# Side-chain changes in a minibinder for the methylaspartate mutase S chain

The target is the methylaspartate mutase S chain from Roseovarius.

Target sequence: MPSTYRIVLGVIGAEQQTVGNCVMAQVLTDHGFDVENIGCCGSRTDLVRAAIETGADAILVSCADGVAETECKSLRETCAANGVSDVLLYLGGGFLAAKGAWDEAEALFLANGFDRVFPPRTNVSRIAAKLRDDIDLRRPGAHLYGAGAFGVAPAVANYD

Starting binder: SSKKLSKSEMKDELYLLLLDAANSKSRKEFKKKFRKFIKALKEFIKVMGLESEDFSEETLDEYEEKIEKGGVDYEEILLEILEVFKKVFNQ

Computed backbone of the complex, before any changes:
């Protein structure tokens, strides 16, 4: 029985993103998520460690420059190497401010294993709704309709 | 009705305005966006009945005065306001 959606939040490579990082943590909390915010200047290893320690459903990361972009490209691989290959990965925030067309950036990060990529100023309710839907779809029996496609066995299993 | 924002929608709009101010590229741009943010915040605290000694039009005017005088770290001011948000929005 799911009780909480658990999120790791962090910014790679940008000390000047403190306000944005804090705002996003508060926004996600207001929308009902349990947020472990590792702050700014973290690495992909820091994000993955936090995800393991908290049992996170998803990692939300922002990157502000080319160094952070390189770190983000390896994030899925780092998750896999540490036994959390299925954790959801969301990329958002200001990474697009310096880099050109949205469609090209989105395609690049999706190809590198991100599940979703959001432009700046994306409505938070949309992010939260997508995050809830993605997590529910991944959880065994959490989406009864999806589990109902396999019959009622998941519901019977809940009687233990 | 159709133009009436819910509590959650007003909070989300405030967060977007705060981010707009934080992302300003110049002092002039920051002051403009900060005033827009403060105006929306004043309306929010009135609608929600949230005024207190620590969170009022007077305290918000003091932040605007600090910004107008200059010589202050804009990020620190925004973080101070965010900390007040946390007290008000969450308890």
């Amino acid at each position: 029985m799911p009780s909480t959606y658990r999120i790791v939040l962090g910014v790679i490579g940008a000390e000047q993103q403190t306000v944005g990082n804090c705002v996003m943590a508060q926004v996600l909390t207001d929308h009902g998520f349990d947020v472990e915010n590792i702050g700014c200047c973290g690495s992909r290893t820091d994000l993955v460690r936090a995800a393991i320690e908290t049992g996170a459903d998803a990692i939300l990361v922002s990157c502000a420059d080319g160094v952070a972009e390189t770190e983000c490209k390896s994030l899925r691989e780092t998750c896999a190497a540490n036994g959390v290959s299925d954790v959801l990965l969301y990329l958002g925030g200001g990474f697009l401010a310096a880099k050109g067309a949205w469609d090209e950036a989105e395609a690049l990060f999706l190809a590198n294993g991100f599940d979703r990529v959001f432009p700046p100023r994306t409505n938070v309710s949309r992010i939260a709704a997508k995050l809830r839907d993605d997590i529910d779809l991944r959880r065994p029996g959490a989406h009864l309709y999806g589990a109902g496609a396999f019959g009622v066995a998941p519901a019977v299993a809940n009687y233990d | 009705s159709s133009k009436k924002l819910s509590k959650s929608e007003m909070k989300d709009e405030l967060y977007l305005l705060l981010l707009d101010a934080a992302n300003s590229k110049s002092r002039k741009e920051f002051k403009k966006k900060f005033r827009k943010f403060i105006k929306a915040l004043k309306e929010f605290i009135k609608v929600m009945g949230l005024e207190s000694e620590d969170f009022s039009e007077e305290t918000l005017d003091e932040y605007e005065e600090k910004i107008e005088k200059g010589g202050v770290d804009y990020e620190e001011i925004l973080l101070e306001i965010l900390e007040v948000f946390k007290k008000v929005f969450n308890q």

All structures and binding effects described here are computed, and none has been tested experimentally.

## Trial 1: L18Y

The binder's Leu18, on helix 1, rests against the target's Val23. In complex with the target, L18Y is predicted to be a strongly affinity-reducing change. The variant cannot be placed reliably, so its contacts are unknown. Perhaps a large ring with a polar tip does not fit where leucine does. The starting design remains the baseline.

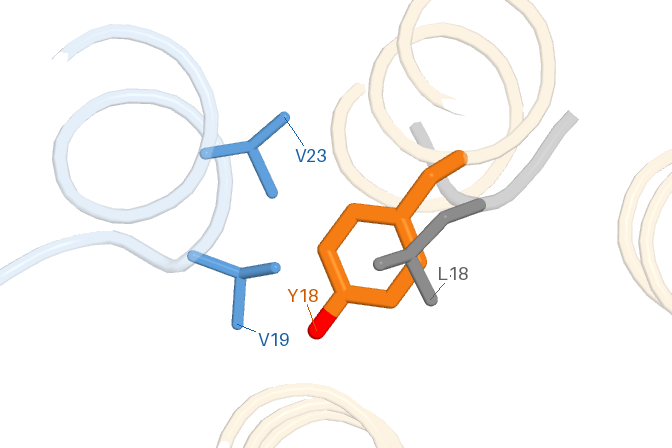
L18Y near target Val19 and Val23, with the old side chain in gray, the new one in orange and target residues in blue. The close-ups each come from a single predicted structure, whose polar contacts are dashed; a bond that most other predictions lack is treated as absent in the text.

## Trial 2: L82D

Leu82, on the binder's helix 4, covers Cys22 and Val23 of a target helix. According to the prediction, L82D binds far worse than the baseline. Again, no trustworthy bound arrangement emerges. Aspartate would have to give up water to sit on this nonpolar patch, probably with nothing to compensate its charge. Leu82 stays.

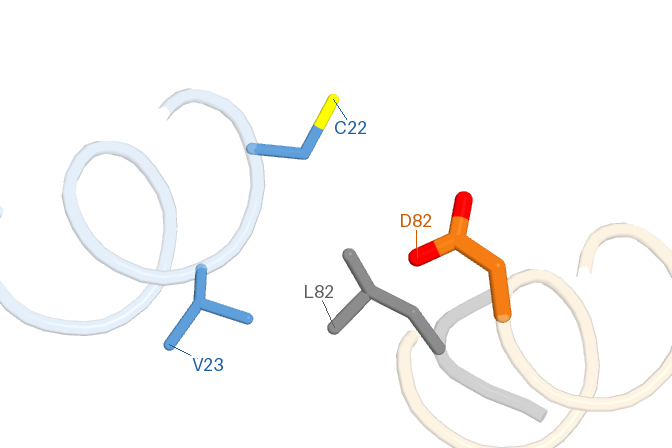
L82D, overlaid on the earlier design's pose, beside target Cys22 and Val23.

## Trial 3: S8Q

Ser8, on binder helix 1, only grazes the target's His31. With S8Q, the model gives a tighter binder than the baseline.

Gln8 also makes only light contact, but reaches target Asp30 as well as His31. Nearby, the binder's Asp12 settles against His31 while losing its hydrogen bond to target Ser125, and the binder's Tyr15 closes onto Asp30. A longer, neutral polar side chain may help this end of the helix seat itself. S8Q joins the baseline.

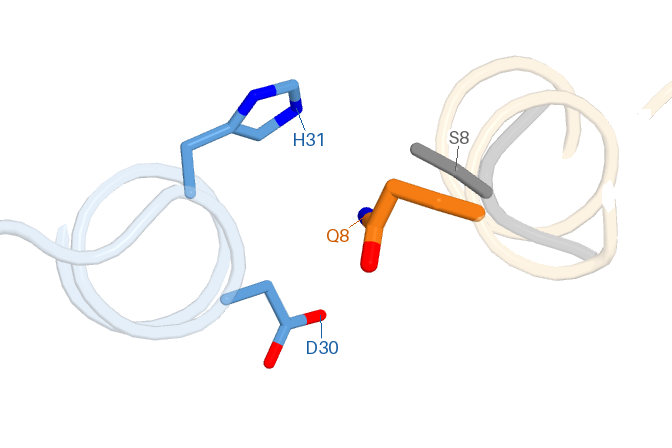
S8Q beside target Asp30 and His31.

## Trial 4: D12L

Asp12, one helical turn along the binder, hydrogen-bonds to target His31 and lies against both His31 and Val124. Where D12L is made, predicted affinity falls steeply.

Leu12 finds no lasting partner on the target. The binder's Tyr15 also stops nestling against target Asp30, and its Leu16 leaves target Arg121. Leucine is branched like aspartate but cannot hydrogen-bond through its side chain, which suggests that the polar link to His31 helps hold helix 1 in place. Asp12 is kept.

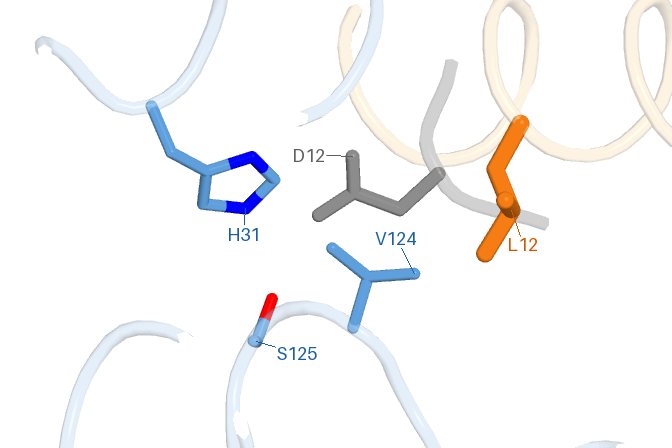
D12L with target His31, Val124 and Ser125.

## Trial 5: L19W

The binder's Leu19, on helix 1, lies over target Gly20 and Val23. If L19W is made, binding is expected to be comparable to the baseline's.

The indole keeps Gly20 but exchanges Val23 for the target's Pro120 and Arg121. The binder gains hydrogen bonds from Asp12 to target Ser125 and from Glu75 to the backbone of target Val19, while its Leu79 leaves target Thr18. There is evidently room for a large ring, but the gains and losses seem to cancel. The change is not retained.

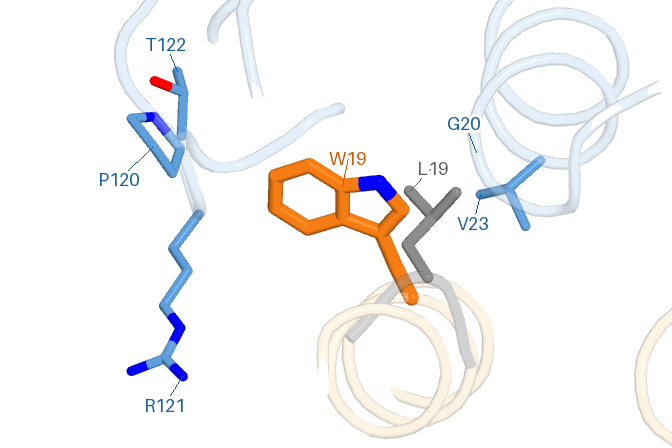
L19W among target Gly20, Val23, Pro120, Arg121 and Thr122.

## Trial 6: L82V

L82V shortens the binder side chain that covers target Cys22 and Val23. The computed effect is roughly neutral for binding.

Val82 only brushes those residues, and the binder's Lys86 loses contact with target Gln26. Set beside the aspartate result, this suggests that the patch tolerates looser coverage much better than it tolerates a negative charge. The baseline keeps leucine.

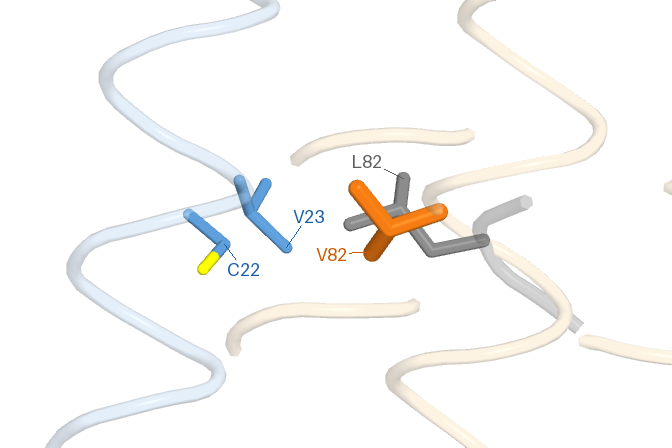
L82V facing target Cys22 and Val23.

## Trial 7: A22L

Ala22, on binder helix 1, touches the target's Val19. In the modeled complex, A22L is essentially an affinity-neutral change.

Leucine reaches the same valine and nothing new. On binder helix 4, Glu75 comes away from Val19, and Leu79 from target Thr18 and Cys22. The added bulk may simply displace its neighbors around a valine that is already well covered. Ala22 stays.

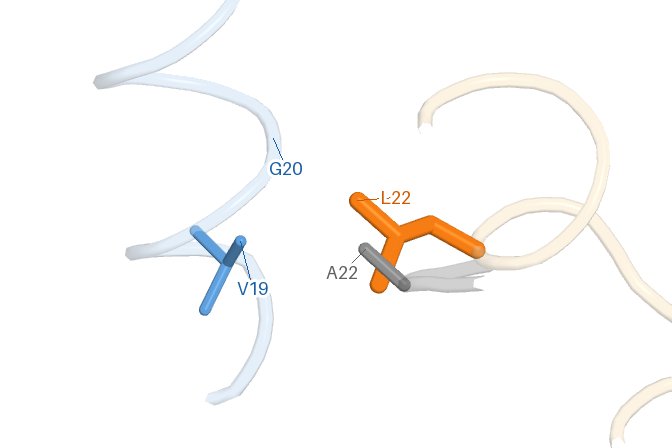
A22L next to target Val19 and Gly20.

## Trial 8: K86R

Lys86, on binder helix 4, leans against the target's Gln26. The prediction has K86R binding much as the baseline does.

Arginine preserves the contact and adds a hydrogen bond to Gln26. At the edge of an interface, such a bond competes with water and restrains a flexible side chain, which may be why it brings no clear benefit. The change is left out.

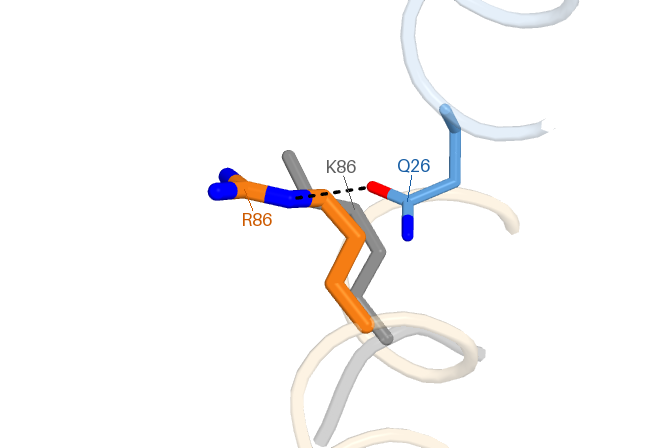
K86R with target Gln26.

## Trial 9: D12E

D12E adds a methylene to the binder's Asp12, which bonds to target His31 and touches Val124. The result is predicted to be a looser binder than the baseline.

Glu12 hydrogen-bonds to target Ser125 and gives up both earlier partners. Binder Leu16 again loses target Arg121, although binder Glu75 gains a bond to the backbone of target Val19. Since the charge is unchanged, reach appears to matter: the shorter side chain seems to put its carboxylate where His31 can use it. Aspartate remains.

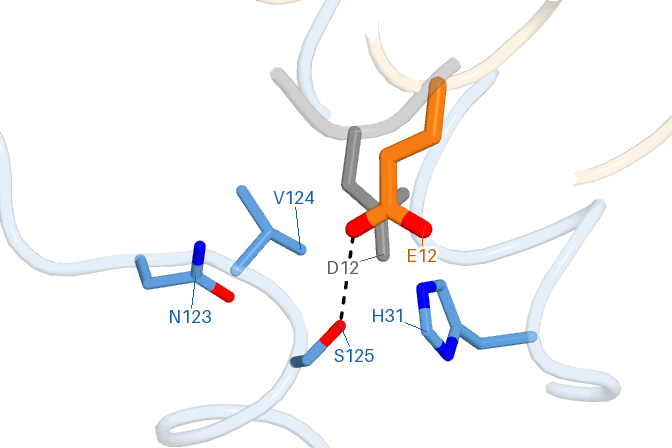
D12E near target His31, Asn123, Val124 and Ser125.

## Trial 10: Q8W

The binder's Gln8 sits lightly against target Asp30 and His31. With Q8W in place, modeled affinity slips.

Tryptophan makes fuller contact with both, yet the rearrangement that came with glutamine is undone. Binder Asp12 eases off His31 and regains its bond to target Ser125, and binder Tyr15 fits less closely against Asp30. The ring may win its own contacts at the expense of more useful ones nearby. Gln8 is retained.

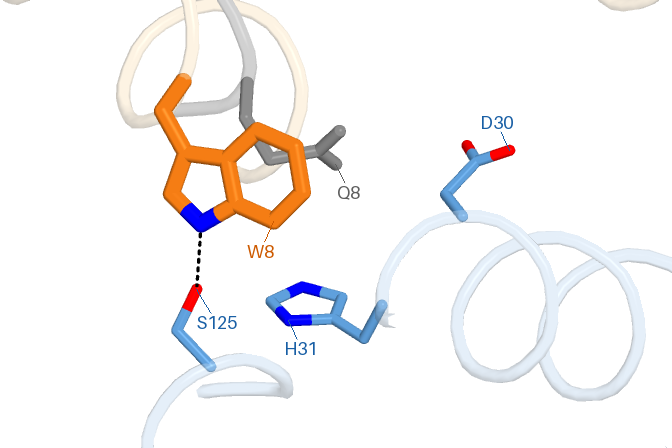
Q8W with target Asp30, His31 and Ser125.

## Trial 11: D12Y

D12Y puts an aromatic ring in place of the binder aspartate that engages target His31 and Val124. The model indicates that binding is likely to be poorer.

Tyr12 lies against target Val27 and hydrogen-bonds to the Val124 backbone. Binder Leu18 gains contact with target Val19, and binder Glu75 bonds to that valine's backbone. However, binder Tyr15 loses its hydrogen bond and close contact with target Asp30, and binder Leu16 leaves target Arg121.

Leucine, glutamate and tyrosine all forfeit the His31 bond, making that loss a plausible common cause. The substitute bonds of glutamate and tyrosine may explain their milder penalties. Asp12 stays.

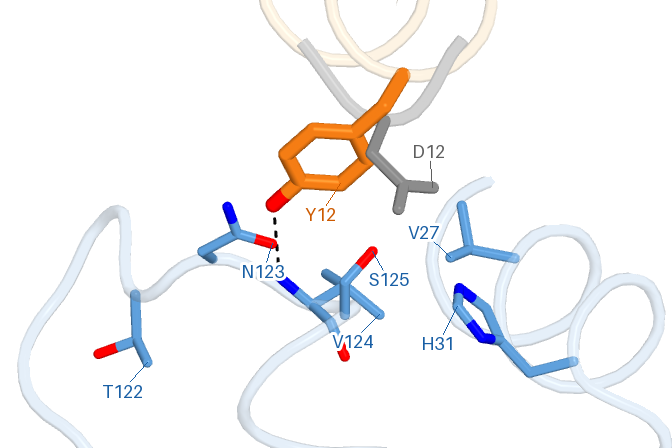
D12Y among target Val27, His31, Thr122, Asn123, Val124 and Ser125.

## Trial 12: Y74K

Tyr74, on binder helix 4, has no persistent contact with the target. Y74K comes out as neutral for predicted binding.

Lysine makes no such contact either, so this position probably contributes little to recognition. The bond from binder Asp12 to target Ser125 reappears, but it turns up in both neutral and unfavorable variants and seems a poor guide to the outcome. The baseline is unchanged.

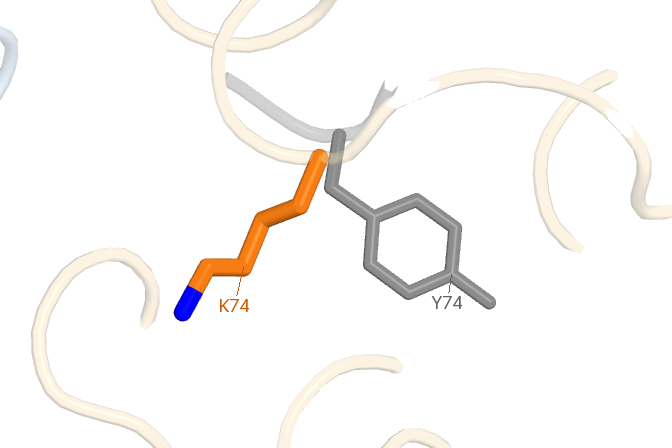
Y74K, with no target residue close enough to be drawn.

## Trial 13: E75Q

The binder's Glu75, on helix 4, hydrogen-bonds to the side chain and backbone of Thr18 in a target loop, and rests against target Val19. For the complex, E75Q is computed to be about affinity-neutral.

Gln75 keeps the Val19 contact but loses the hydrogen bonds. Those bonds, and the negative charge, therefore appear to add little, perhaps because water satisfies the loop about as well. Glu75 is kept.

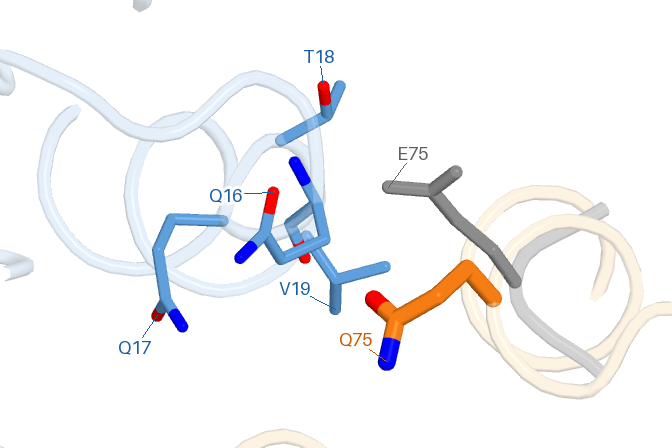
E75Q alongside target Gln16, Gln17, Thr18 and Val19.

## Trial 14: Q8E

Q8E turns the binder amide that skims target Asp30 and His31 into a carboxylate of nearly the same size. This variant is predicted to bind worse than the baseline.

Glu8 holds no stable contact with the target. As with tryptophan, binder Asp12 loosens against His31 and bonds to target Ser125, while binder Tyr15 loosens against Asp30. Binder Leu79 also leaves target Thr18. Repulsion from Asp30 is the likely cause, so glutamine probably suits this site by offering reach without negative charge or great bulk. It stays in the baseline.

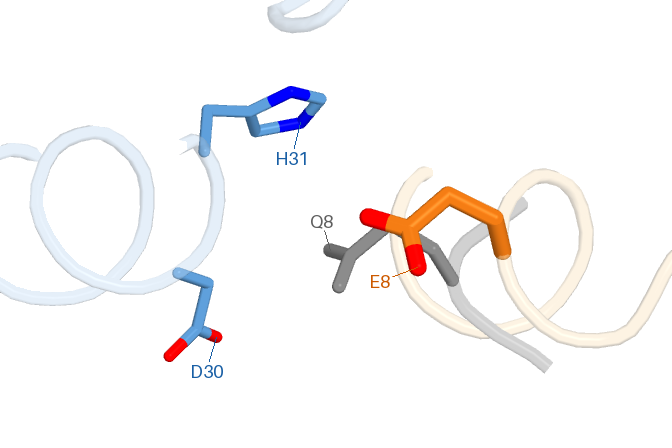
Q8E opposite target Asp30 and His31.

## Trial 15: L82F

L82F places an aromatic ring where the binder's leucine covers target Cys22 and Val23. The resulting design is modeled as a tighter binder than the baseline.

Phe82 keeps both contacts and extends to target Gln26. Farther away, binder Gln8 now lies against target Asp30 and hydrogen-bonds to it, while binder Leu79 lets go of target Thr18. A broad nonpolar face probably covers this stretch of target helix more completely. That reading fits the whole series: aspartate is heavily penalized, valine and leucine are adequate, and phenylalanine adds reach. L82F is carried forward.

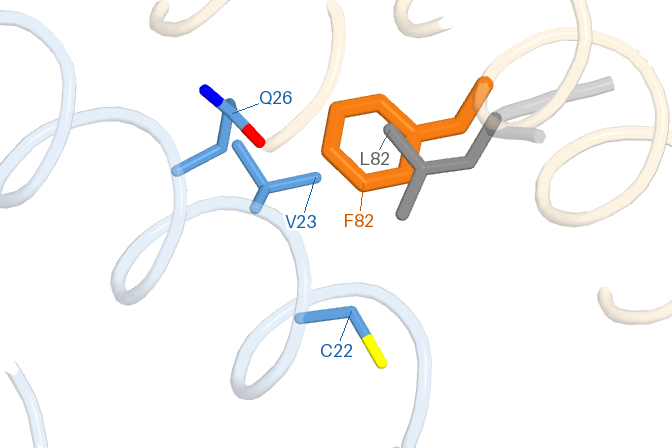
L82F against target Cys22, Val23 and Gln26.

## Trial 16: L79M

Leu79, about a turn from Phe82 on binder helix 4, contacts target Val19 and Cys22. Where L79M is made, predicted affinity climbs.

Met79 touches the same residues. On helix 1, binder Asp20 draws closer to target Arg121, while binder Ala22 loses target Val19. These contacts do not clearly explain the gain, though an unbranched, flexible side chain may fit the nonpolar surface more comfortably. L79M joins the baseline.

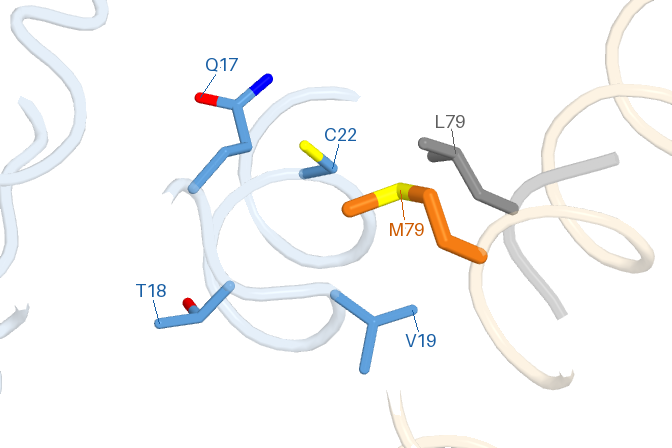
L79M near target Gln17, Thr18, Val19 and Cys22.

## The final design and what the target favors

The best design is S8Q/L79M/L82F. It is predicted to bind far better than the starting design, and its interface is modeled with confidence.

Final binder: SSKKLSKQEMKDELYLLLLDAANSKSRKEFKKKFRKFIKALKEFIKVMGLESEDFSEETLDEYEEKIEKGGVDYEEILMEIFEVFKKVFNQ

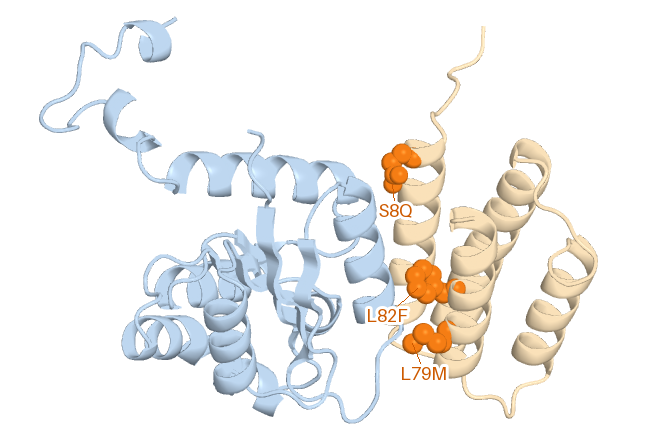
The final complex, with the target in pale blue, the binder in pale orange and the side chains that differ from the start as orange spheres.

The predictions favor nonpolar coverage of the target's Val19, Gly20, Cys22 and Val23, supplied by binder Leu18, Leu19, Leu78, Met79 and Phe82. Of the residues tried, phenylalanine does best at binder position 82, where it also reaches target Gln26. Methionine is preferred at 79, and leucine at 18.

Around target Asp30 and His31, the models favor carefully sized polar side chains: glutamine at binder position 8 and, above all, aspartate at 12. Binder Tyr15 spans target Val23, Gln26 and Val27 and hydrogen-bonds to Asp30. Binder Lys11 and Asp20 form salt bridges with target Asp30 and Arg121, respectively. These three binder residues were never varied, so their importance is inferred from structure alone.

The predictions argue against tyrosine at binder position 18, aspartate at 82, tryptophan or glutamate at 8, and any replacement at 12 that gives up the bond to target His31. Extra bulk at binder positions 19 and 22, or an added hydrogen bond at 86, brings no clear predicted gain, and the changes tried at 74 and 75 matter little. On this target, the models favor a new contact only in some settings, so it should be weighed against what the neighboring residues lose.